Biochemist: The target is a bacterial ACT domain-containing protein: MIIKQISVFVENKAGRLADITAVLGRAGIDIRFLSIADTSDFGILRMLVNRPEEAVQVLKEAGLTAKITDVIGVRMSDVPGTFAGVAKIMADVNISIDYMYAFISRKTNEAFLIMRIEEIETGMEALKAHGVALLPSEELYDL

The starting minibinder is: GRFTSSVYDVDGMSNEEIVEFMVKVFNDIVKEIKEDDDDDDDYIIDLDIEKDDDGKKVLRVEVIKN

Co-folded model of the target and the binder:
């Protein structure tokens, strides 16, 4: 299942993250996961939320530059093995990986990988064909 | 939480070489996480392939311990 990630461009200001969380909080939108990717010019906040279409709408209404980015989620039972296997499958089908982020909980023994690639449907079908455990969007909404 | 950030020069590498390098870096980080004495933490490992200010391809790796 394709996951709808929220990407928000921020000017690397400490208050901007607080603004984003306040906007989403007032709309009753739960942030399940967030990561910050900095570039030389801007920061990009990556969020997984329970209601992505509504989130992007309220963020845009608040004057923020936000979009939905389609990503693939992978459950990792054997973290090094799953990561290496996913990366090899993408290389084998000649799909470039833009970025990945992994969540690893020592507390709950849960781990998942989020991956952004350009040929997302082709990449997802290749992962399915190799028996990779995809993270369904419904589970993300209930995490 | 702890935060580490590393930037690796991957300019001139083929896609296959970049993939092998990402796997090595990721596995090294996972090994360090397993050796960490604090068993109650969550970790985020972020791997971005991007271009720096000079247009060179780099792998940016960030590890956040919560």
């Amino acid at each position: 299942m394709i996951i709808k990630q929220i990407s928000v461009f921020v000017e690397n200001k400490a208050g901007r993250l607080a603004d984003i969380t306040a906007v989403l909080g007032r709309a009753g939108i739960d942030i399940r996961f967030l990561s910050i990717a900095d570039t030389s010019d801007f920061g990009i906040l990556r969020m997984l939320v329970n209601r992505p279409e509504e989130a992007v709408q309220v963020l845009k209404e608040a004057g923020l530059t936000a979009k939905i980015t389609d990503v693939i989620g992978v459950r990792m039972s054997d973290v090094p093995g799953t990561f290496a296997g996913v990366a090899k499958i993408m290389a084998d089908v000649n799909i470039s990986i833009d970025y990945m982020y992994a969540f690893i909980s020592r507390k709950t023994n849960e781990a998942f990988l989020i991956m952004r690639i350009e040929e997302i449907e082709t990449g997802m079908e290749a992962l399915k064909a190799h028996g990779v455990a995809l993270l369904p969007s419904e589970e993300l909404y209930d995490l | 939480g702890r935060f580490t950030s590393s930037v690796y020069d991957v300019d001139g590498m083929s896609n296959e070489e970049i993939v092998e390098f990402m796997v090595k870096v990721f596995n090294d980080i996972v090994k360090e996480i397993k050796e960490d004495d604090d068993d109650d933490d969550d970790y985020i490992i972020d791997l971005d392939i991007e271009k720096d200010d000079d247009g060179k391809k780099v792998l940016r790796v960030e590890v956040i311990k919560n």

Structural biologist: Every structure and binding outcome here is computed, not measured.

Biochemist: Binder helix residue Val19 touches target Ala87 and Ala91, Phe26 touches target Val79, Phe83 and Ala102, and strand residue Leu47 meets target Phe83 and Met100. Does V19A+F26E+L47M weaken or strengthen the grip?

Structural biologist: It greatly weakens the predicted grip, and no reliable complex emerges. Burying glutamate among hydrophobic residues is a plausible cause, though the edits aren't separated.

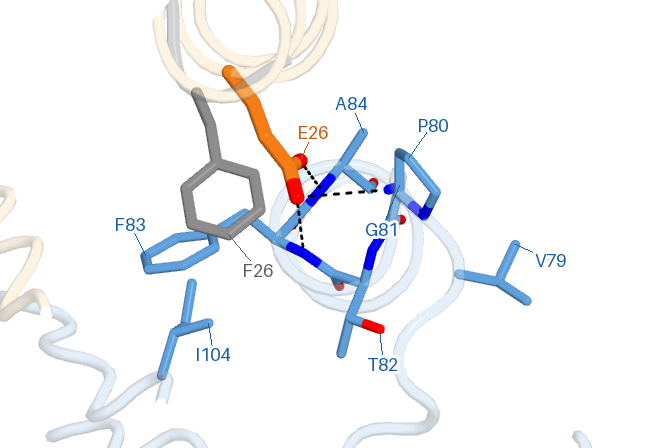
F26E near target Val79 and Phe83, with the old side chain gray, the new orange and target residues blue. The close-ups each come from a single predicted structure, whose polar contacts are dashed; the discussion ignores those that don't recur across predictions.

Biochemist: Binder loop residue Asp39 forms a salt bridge with target Arg106. Is D39Q deleterious?

Structural biologist: No, it is predicted to be neutral. Glutamine hydrogen-bonds to that arginine, so the charge seems dispensable.

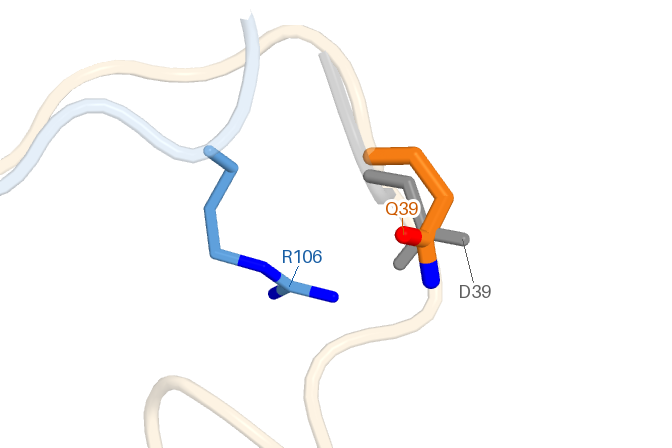
D39Q with target Arg106.

Biochemist: Binder Lys34 grazes target Arg106, and Ile45 pairs with target Ala102 through the backbone. Asp46, also on the strand, contacts target Ser35, Arg46 and Tyr101. What does K34V+I45T+D46T do to engagement?

Structural biologist: Probably much weaker engagement. Backbone pairing survives, but the salt bridge to target Arg46 goes, as does binder Leu47's contact with target Phe83. No single edit can be blamed.

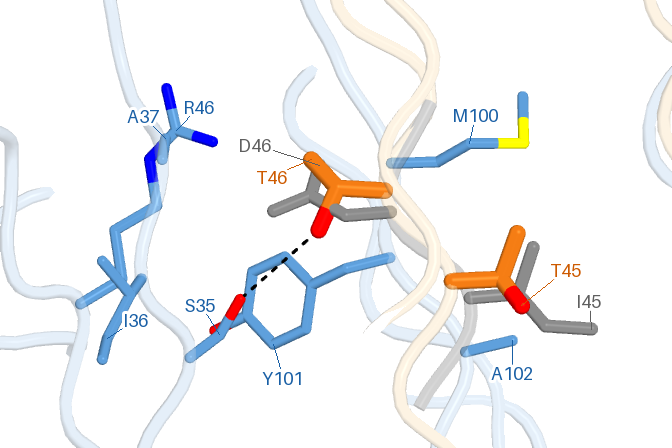
D46T and I45T near target Arg46, Tyr101 and Ala102.

Biochemist: After F26M alone, replacing the ring against target Val79, Phe83 and Ala102, does the binder attach better?

Structural biologist: No, less well in the prediction. Methionine keeps only Phe83 of those partners, and binder Leu47 loses it. A flexible chain probably fills this hollow less fully than a ring.

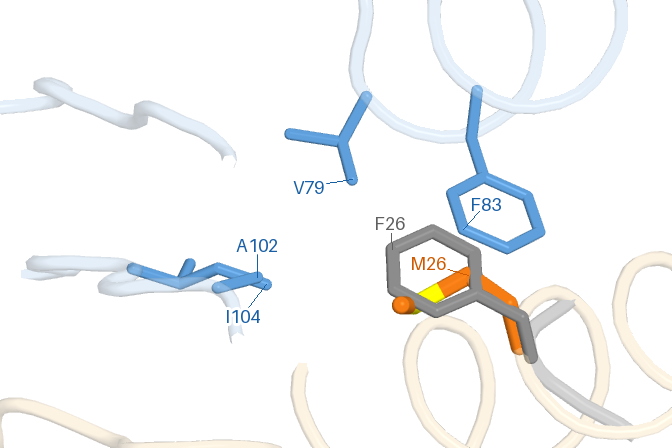
F26M with target Val79, Phe83 and Ala102.

Biochemist: Is D39L, replacing the loop's salt bridge to target Arg106, better, worse or the same as the baseline?

Structural biologist: The same, as modelled. Leucine only brushes target Arg106 and Lys107, so even a hydrogen bond looks optional here.

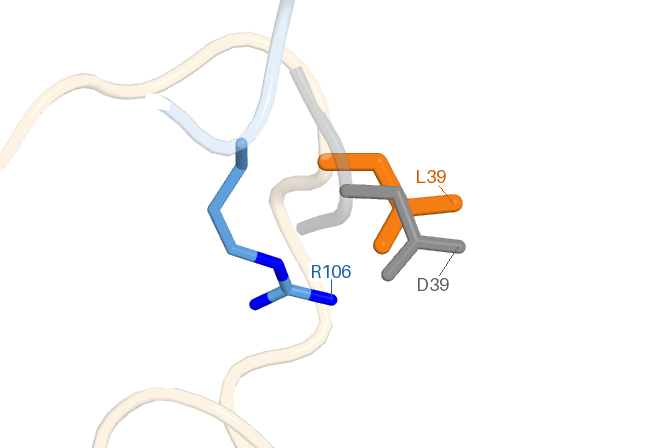
D39L with target Arg106.

Biochemist: Binder Asp42 touches target Phe103 and hydrogen-bonds to target Ser105. Does F26M+D42I+D46M, also replacing the helix's ring and the bridge to target Arg46, weaken or strengthen the grip?

Structural biologist: It weakens the predicted grip. Both aspartates' polar bonds disappear, and binder Met46 lies against target Ala37 and Tyr101. F26M already hurts alone, leaving the others' share unclear.

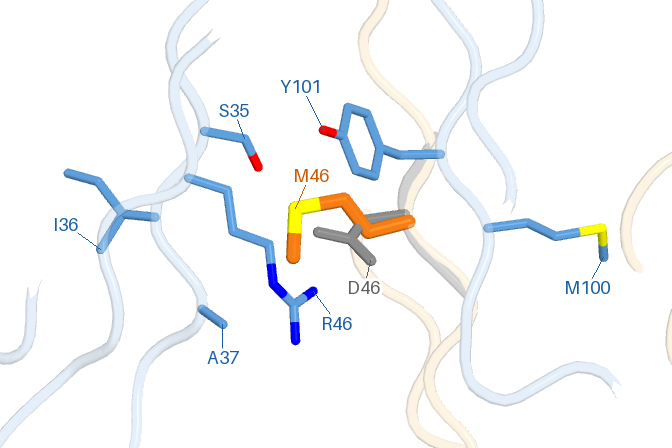
D46M near target Ala37, Arg46 and Tyr101.

Biochemist: Binder helix residue Val30 rests on target Val79 and Pro80. Is V30T+I45M+D46S, which also changes the strand facing target Tyr101 and Ala102, deleterious?

Structural biologist: Yes, severely in the prediction. Threonine hardly reaches the target, serine loses the salt bridge, and binder Phe26 and Leu47 shed contacts. Looser hydrophobic packing may contribute.

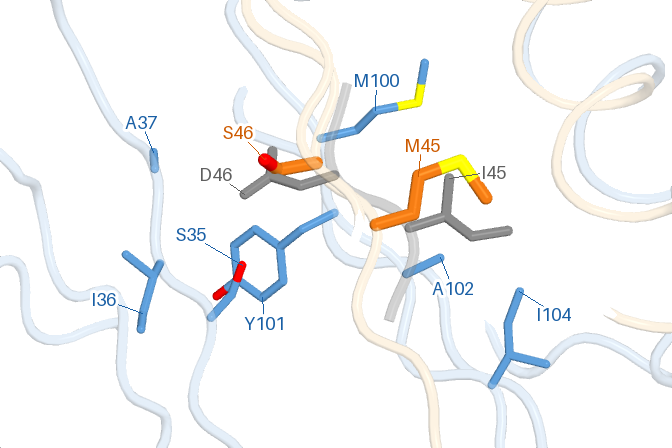
D46S and I45M near target Ser35, Tyr101 and Ala102.

Biochemist: Binder helix residue Val23 touches target Phe83 and Ala84. What follows from V23I?

Structural biologist: Probably much stronger engagement, and this becomes the baseline. Isoleucine additionally reaches Ala87 and Lys88 on the target helix, while binder Asn15 gains a hydrogen bond to target Ile95's backbone. The extra methylene plausibly fills spare room between the helices.

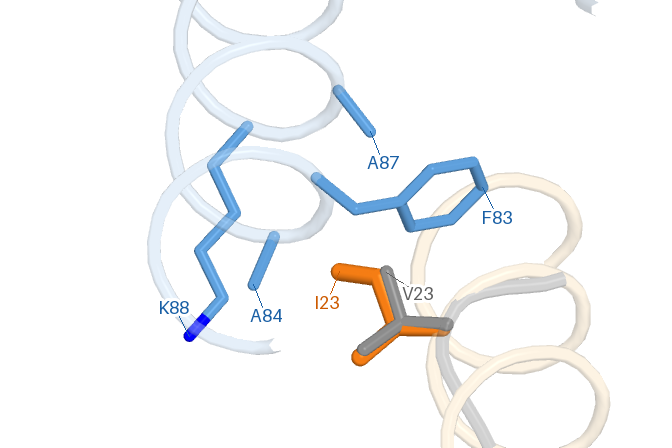
V23I with target Phe83, Ala84, Ala87 and Lys88.

Biochemist: Binder Phe26 still occupies its hollow, Asp39 now only skims target Arg106 and Lys107, and Asp42 bonds to target Ser105. After F26E+D39L+D42L, does it attach better?

Structural biologist: No, predicted attachment is far poorer, with no trustworthy placement. D39L was neutral earlier, and both mutants with F26E lose a defined pose, making buried charge the leading suspect.

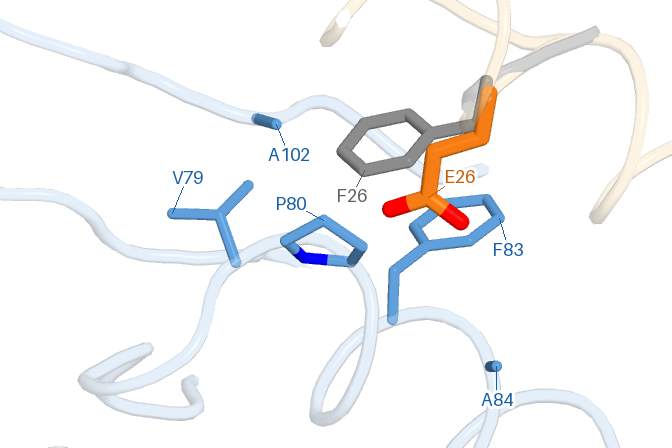
F26E laid onto the earlier design's pose, near target Val79, Phe83 and Ala102.

Biochemist: Binder Phe26 and Val30 share target Val79, while Asp42 meets target Phe103 and Ser105. How does F26L+V30Q+D42E compare with the baseline?

Structural biologist: Far worse, by prediction. Glutamine hydrogen-bonds to the backbone of target Val79 and Gly81, but leucine loses Val79 and Ala102, and glutamate loses the Ser105 bond. The new bonds apparently don't compensate.

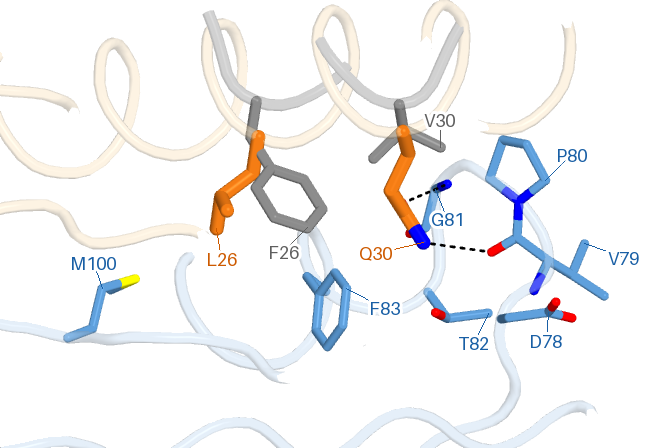
V30Q and F26L near target Val79, Gly81 and Phe83.

Biochemist: Binder Glu20 and Asp40 graze target Lys88 and Lys107 respectively, and Leu47 touches target Phe83. Does E20A+D40Q+L47F weaken or strengthen the grip?

Structural biologist: Neither, the computed grip is essentially unchanged. Phenylalanine keeps that packing and the backbone bond to target Met100, suggesting room for a larger hydrophobe. The other two positions remain peripheral.

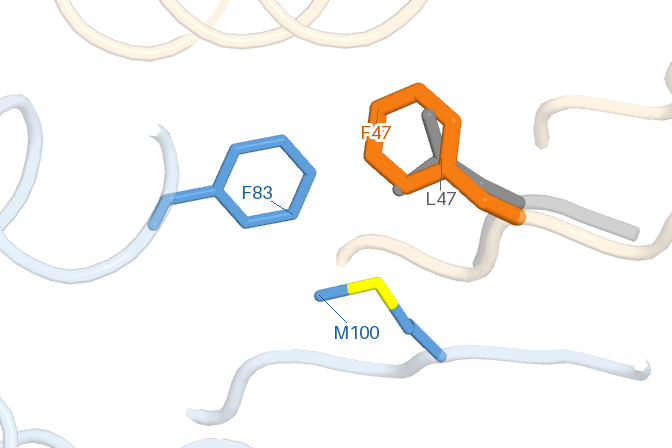
L47F with target Phe83 and Met100.

Biochemist: Binder loop residue Asp41 bonds backbone to backbone with target Arg106. Is D41A deleterious?

Structural biologist: No, it is modelled as neutral. Alanine keeps the bond, which needs no particular side chain.

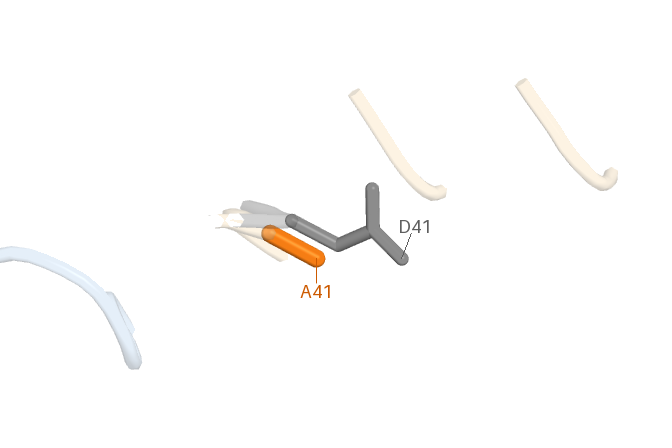
D41A, with no target residue close enough to draw.

Biochemist: Binder Asn27 brushes target Pro80, while Asp36 makes a backbone hydrogen bond with target Arg106 and Asp39 skims it. What does N27M+D36S+D39Q do?

Structural biologist: Probably no change in engagement. Methionine settles against Pro80 and the loop contacts persist, so extra packing at this edge seems to add little.

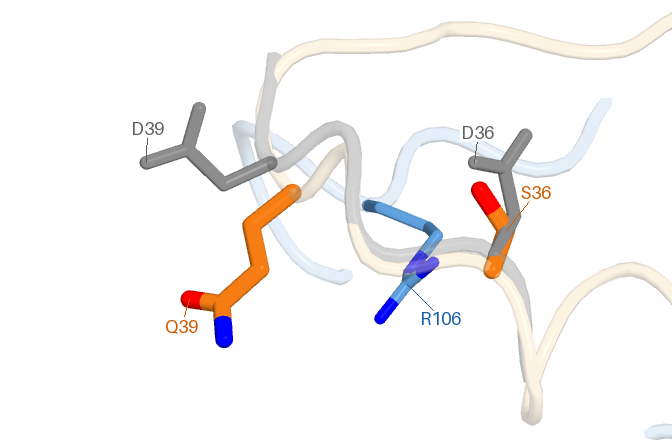
D39Q and D36S with target Arg106.

Biochemist: After D36N alone, at that hydrogen bond to target Arg106, does the binder attach better?

Structural biologist: No, about as before in the prediction. Asparagine makes no lasting target contact, so that bond appears expendable.

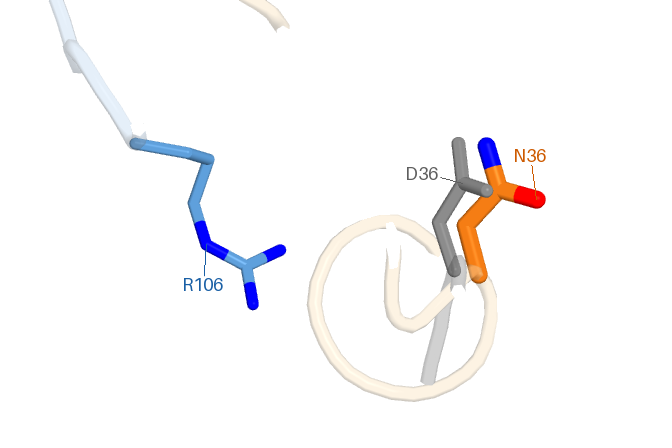
D36N with target Arg106.

Biochemist: Binder Val30 touches target Val79, Asp46 contacts target Arg46 and Tyr101, and Arg60 grazes target Asp38. Is V30Y+D46S+R60K better, worse or the same?

Structural biologist: Better in the prediction, so it becomes the baseline. Tyrosine spans target Val79, Pro80 and Ile104, while serine and lysine make only glancing contacts. The ring's wider coverage may explain the gain, though it isn't isolated. This mutant manages without Asp46's salt bridge.

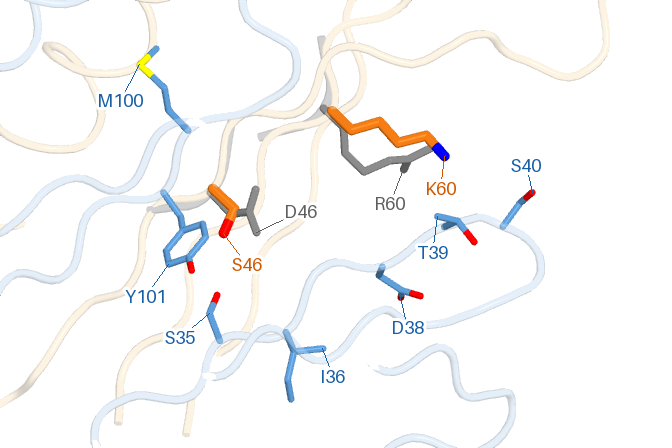
D46S and R60K near target Ser35, Asp38 and Tyr101.

Biochemist: Binder Phe26 and Leu47 touch target Phe83, while Tyr43 pairs with target Ile104 and leans on target Arg106. Does F26I+Y43V+L47N weaken or strengthen the grip?

Structural biologist: It sharply weakens the predicted grip, leaving no dependable pose. Removing two rings and putting a polar amide beside Phe83 probably undermines the hydrophobic center.

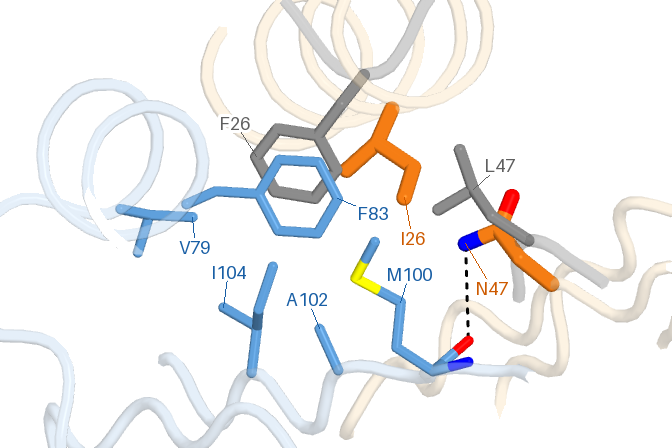
L47N and F26I near target Val79, Phe83 and Met100.

Biochemist: Binder strand residue Ile49 pairs through its backbone with target Asp98. Is I49Y deleterious?

Structural biologist: Yes, strongly so in the prediction. The pairing remains, but binder Asn15 and Val19 lose contact with target Ile95 and Ala91 respectively. The bulky ring might displace that end of the helix, though the contacts don't settle it.

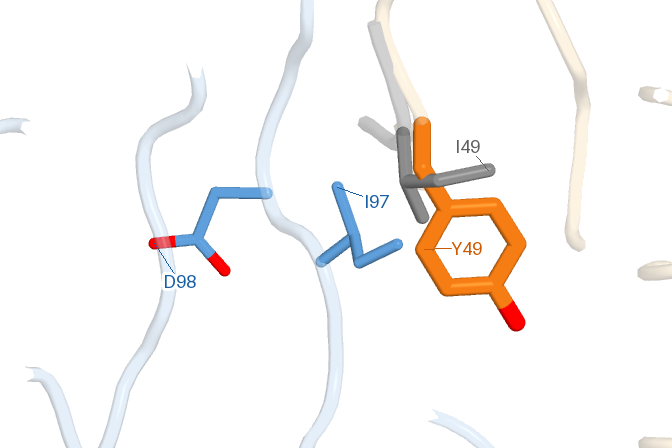
I49Y with target Ile97 and Asp98.

Biochemist: Which design is best overall?

Structural biologist: The one carrying V23I+V30Y+D46S+R60K, predicted to bind far better than the start: GRFTSSVYDVDGMSNEEIVEFMIKVFNDIYKEIKEDDDDDDDYIISLDIEKDDDGKKVLKVEVIKN

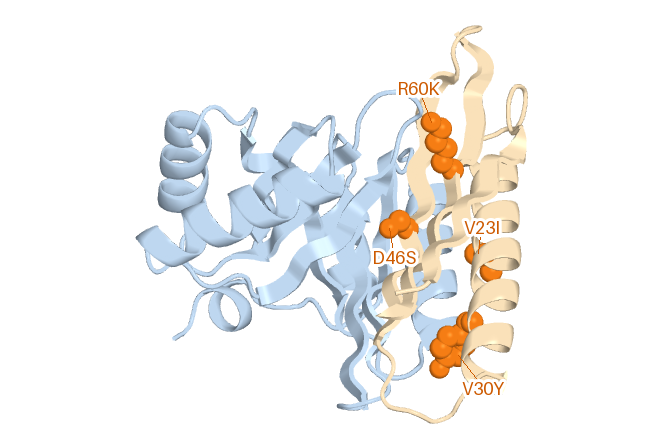
The final complex, with the target pale blue, the binder pale orange and the changed side chains as orange spheres.

Biochemist: What does this target want from a binder?

Structural biologist: The predictions favor a hydrophobic helix face covering the target from Val79 to Ala91, beside a strand pairing with target Asp98, Met100, Ala102 and Ile104. On the binder, they favor isoleucine at 23, phenylalanine at 26 and, less certainly, tyrosine at 30. Position 47 takes leucine or phenylalanine, and 49 prefers isoleucine to tyrosine. Asp42 and Ile45 seem worth keeping, although they change only alongside other edits. Loop positions 36, 39 and 41 tolerate losing their charge. The predictions argue against shrinking the hydrophobic side chains around target Phe83 or placing charged or polar groups against it.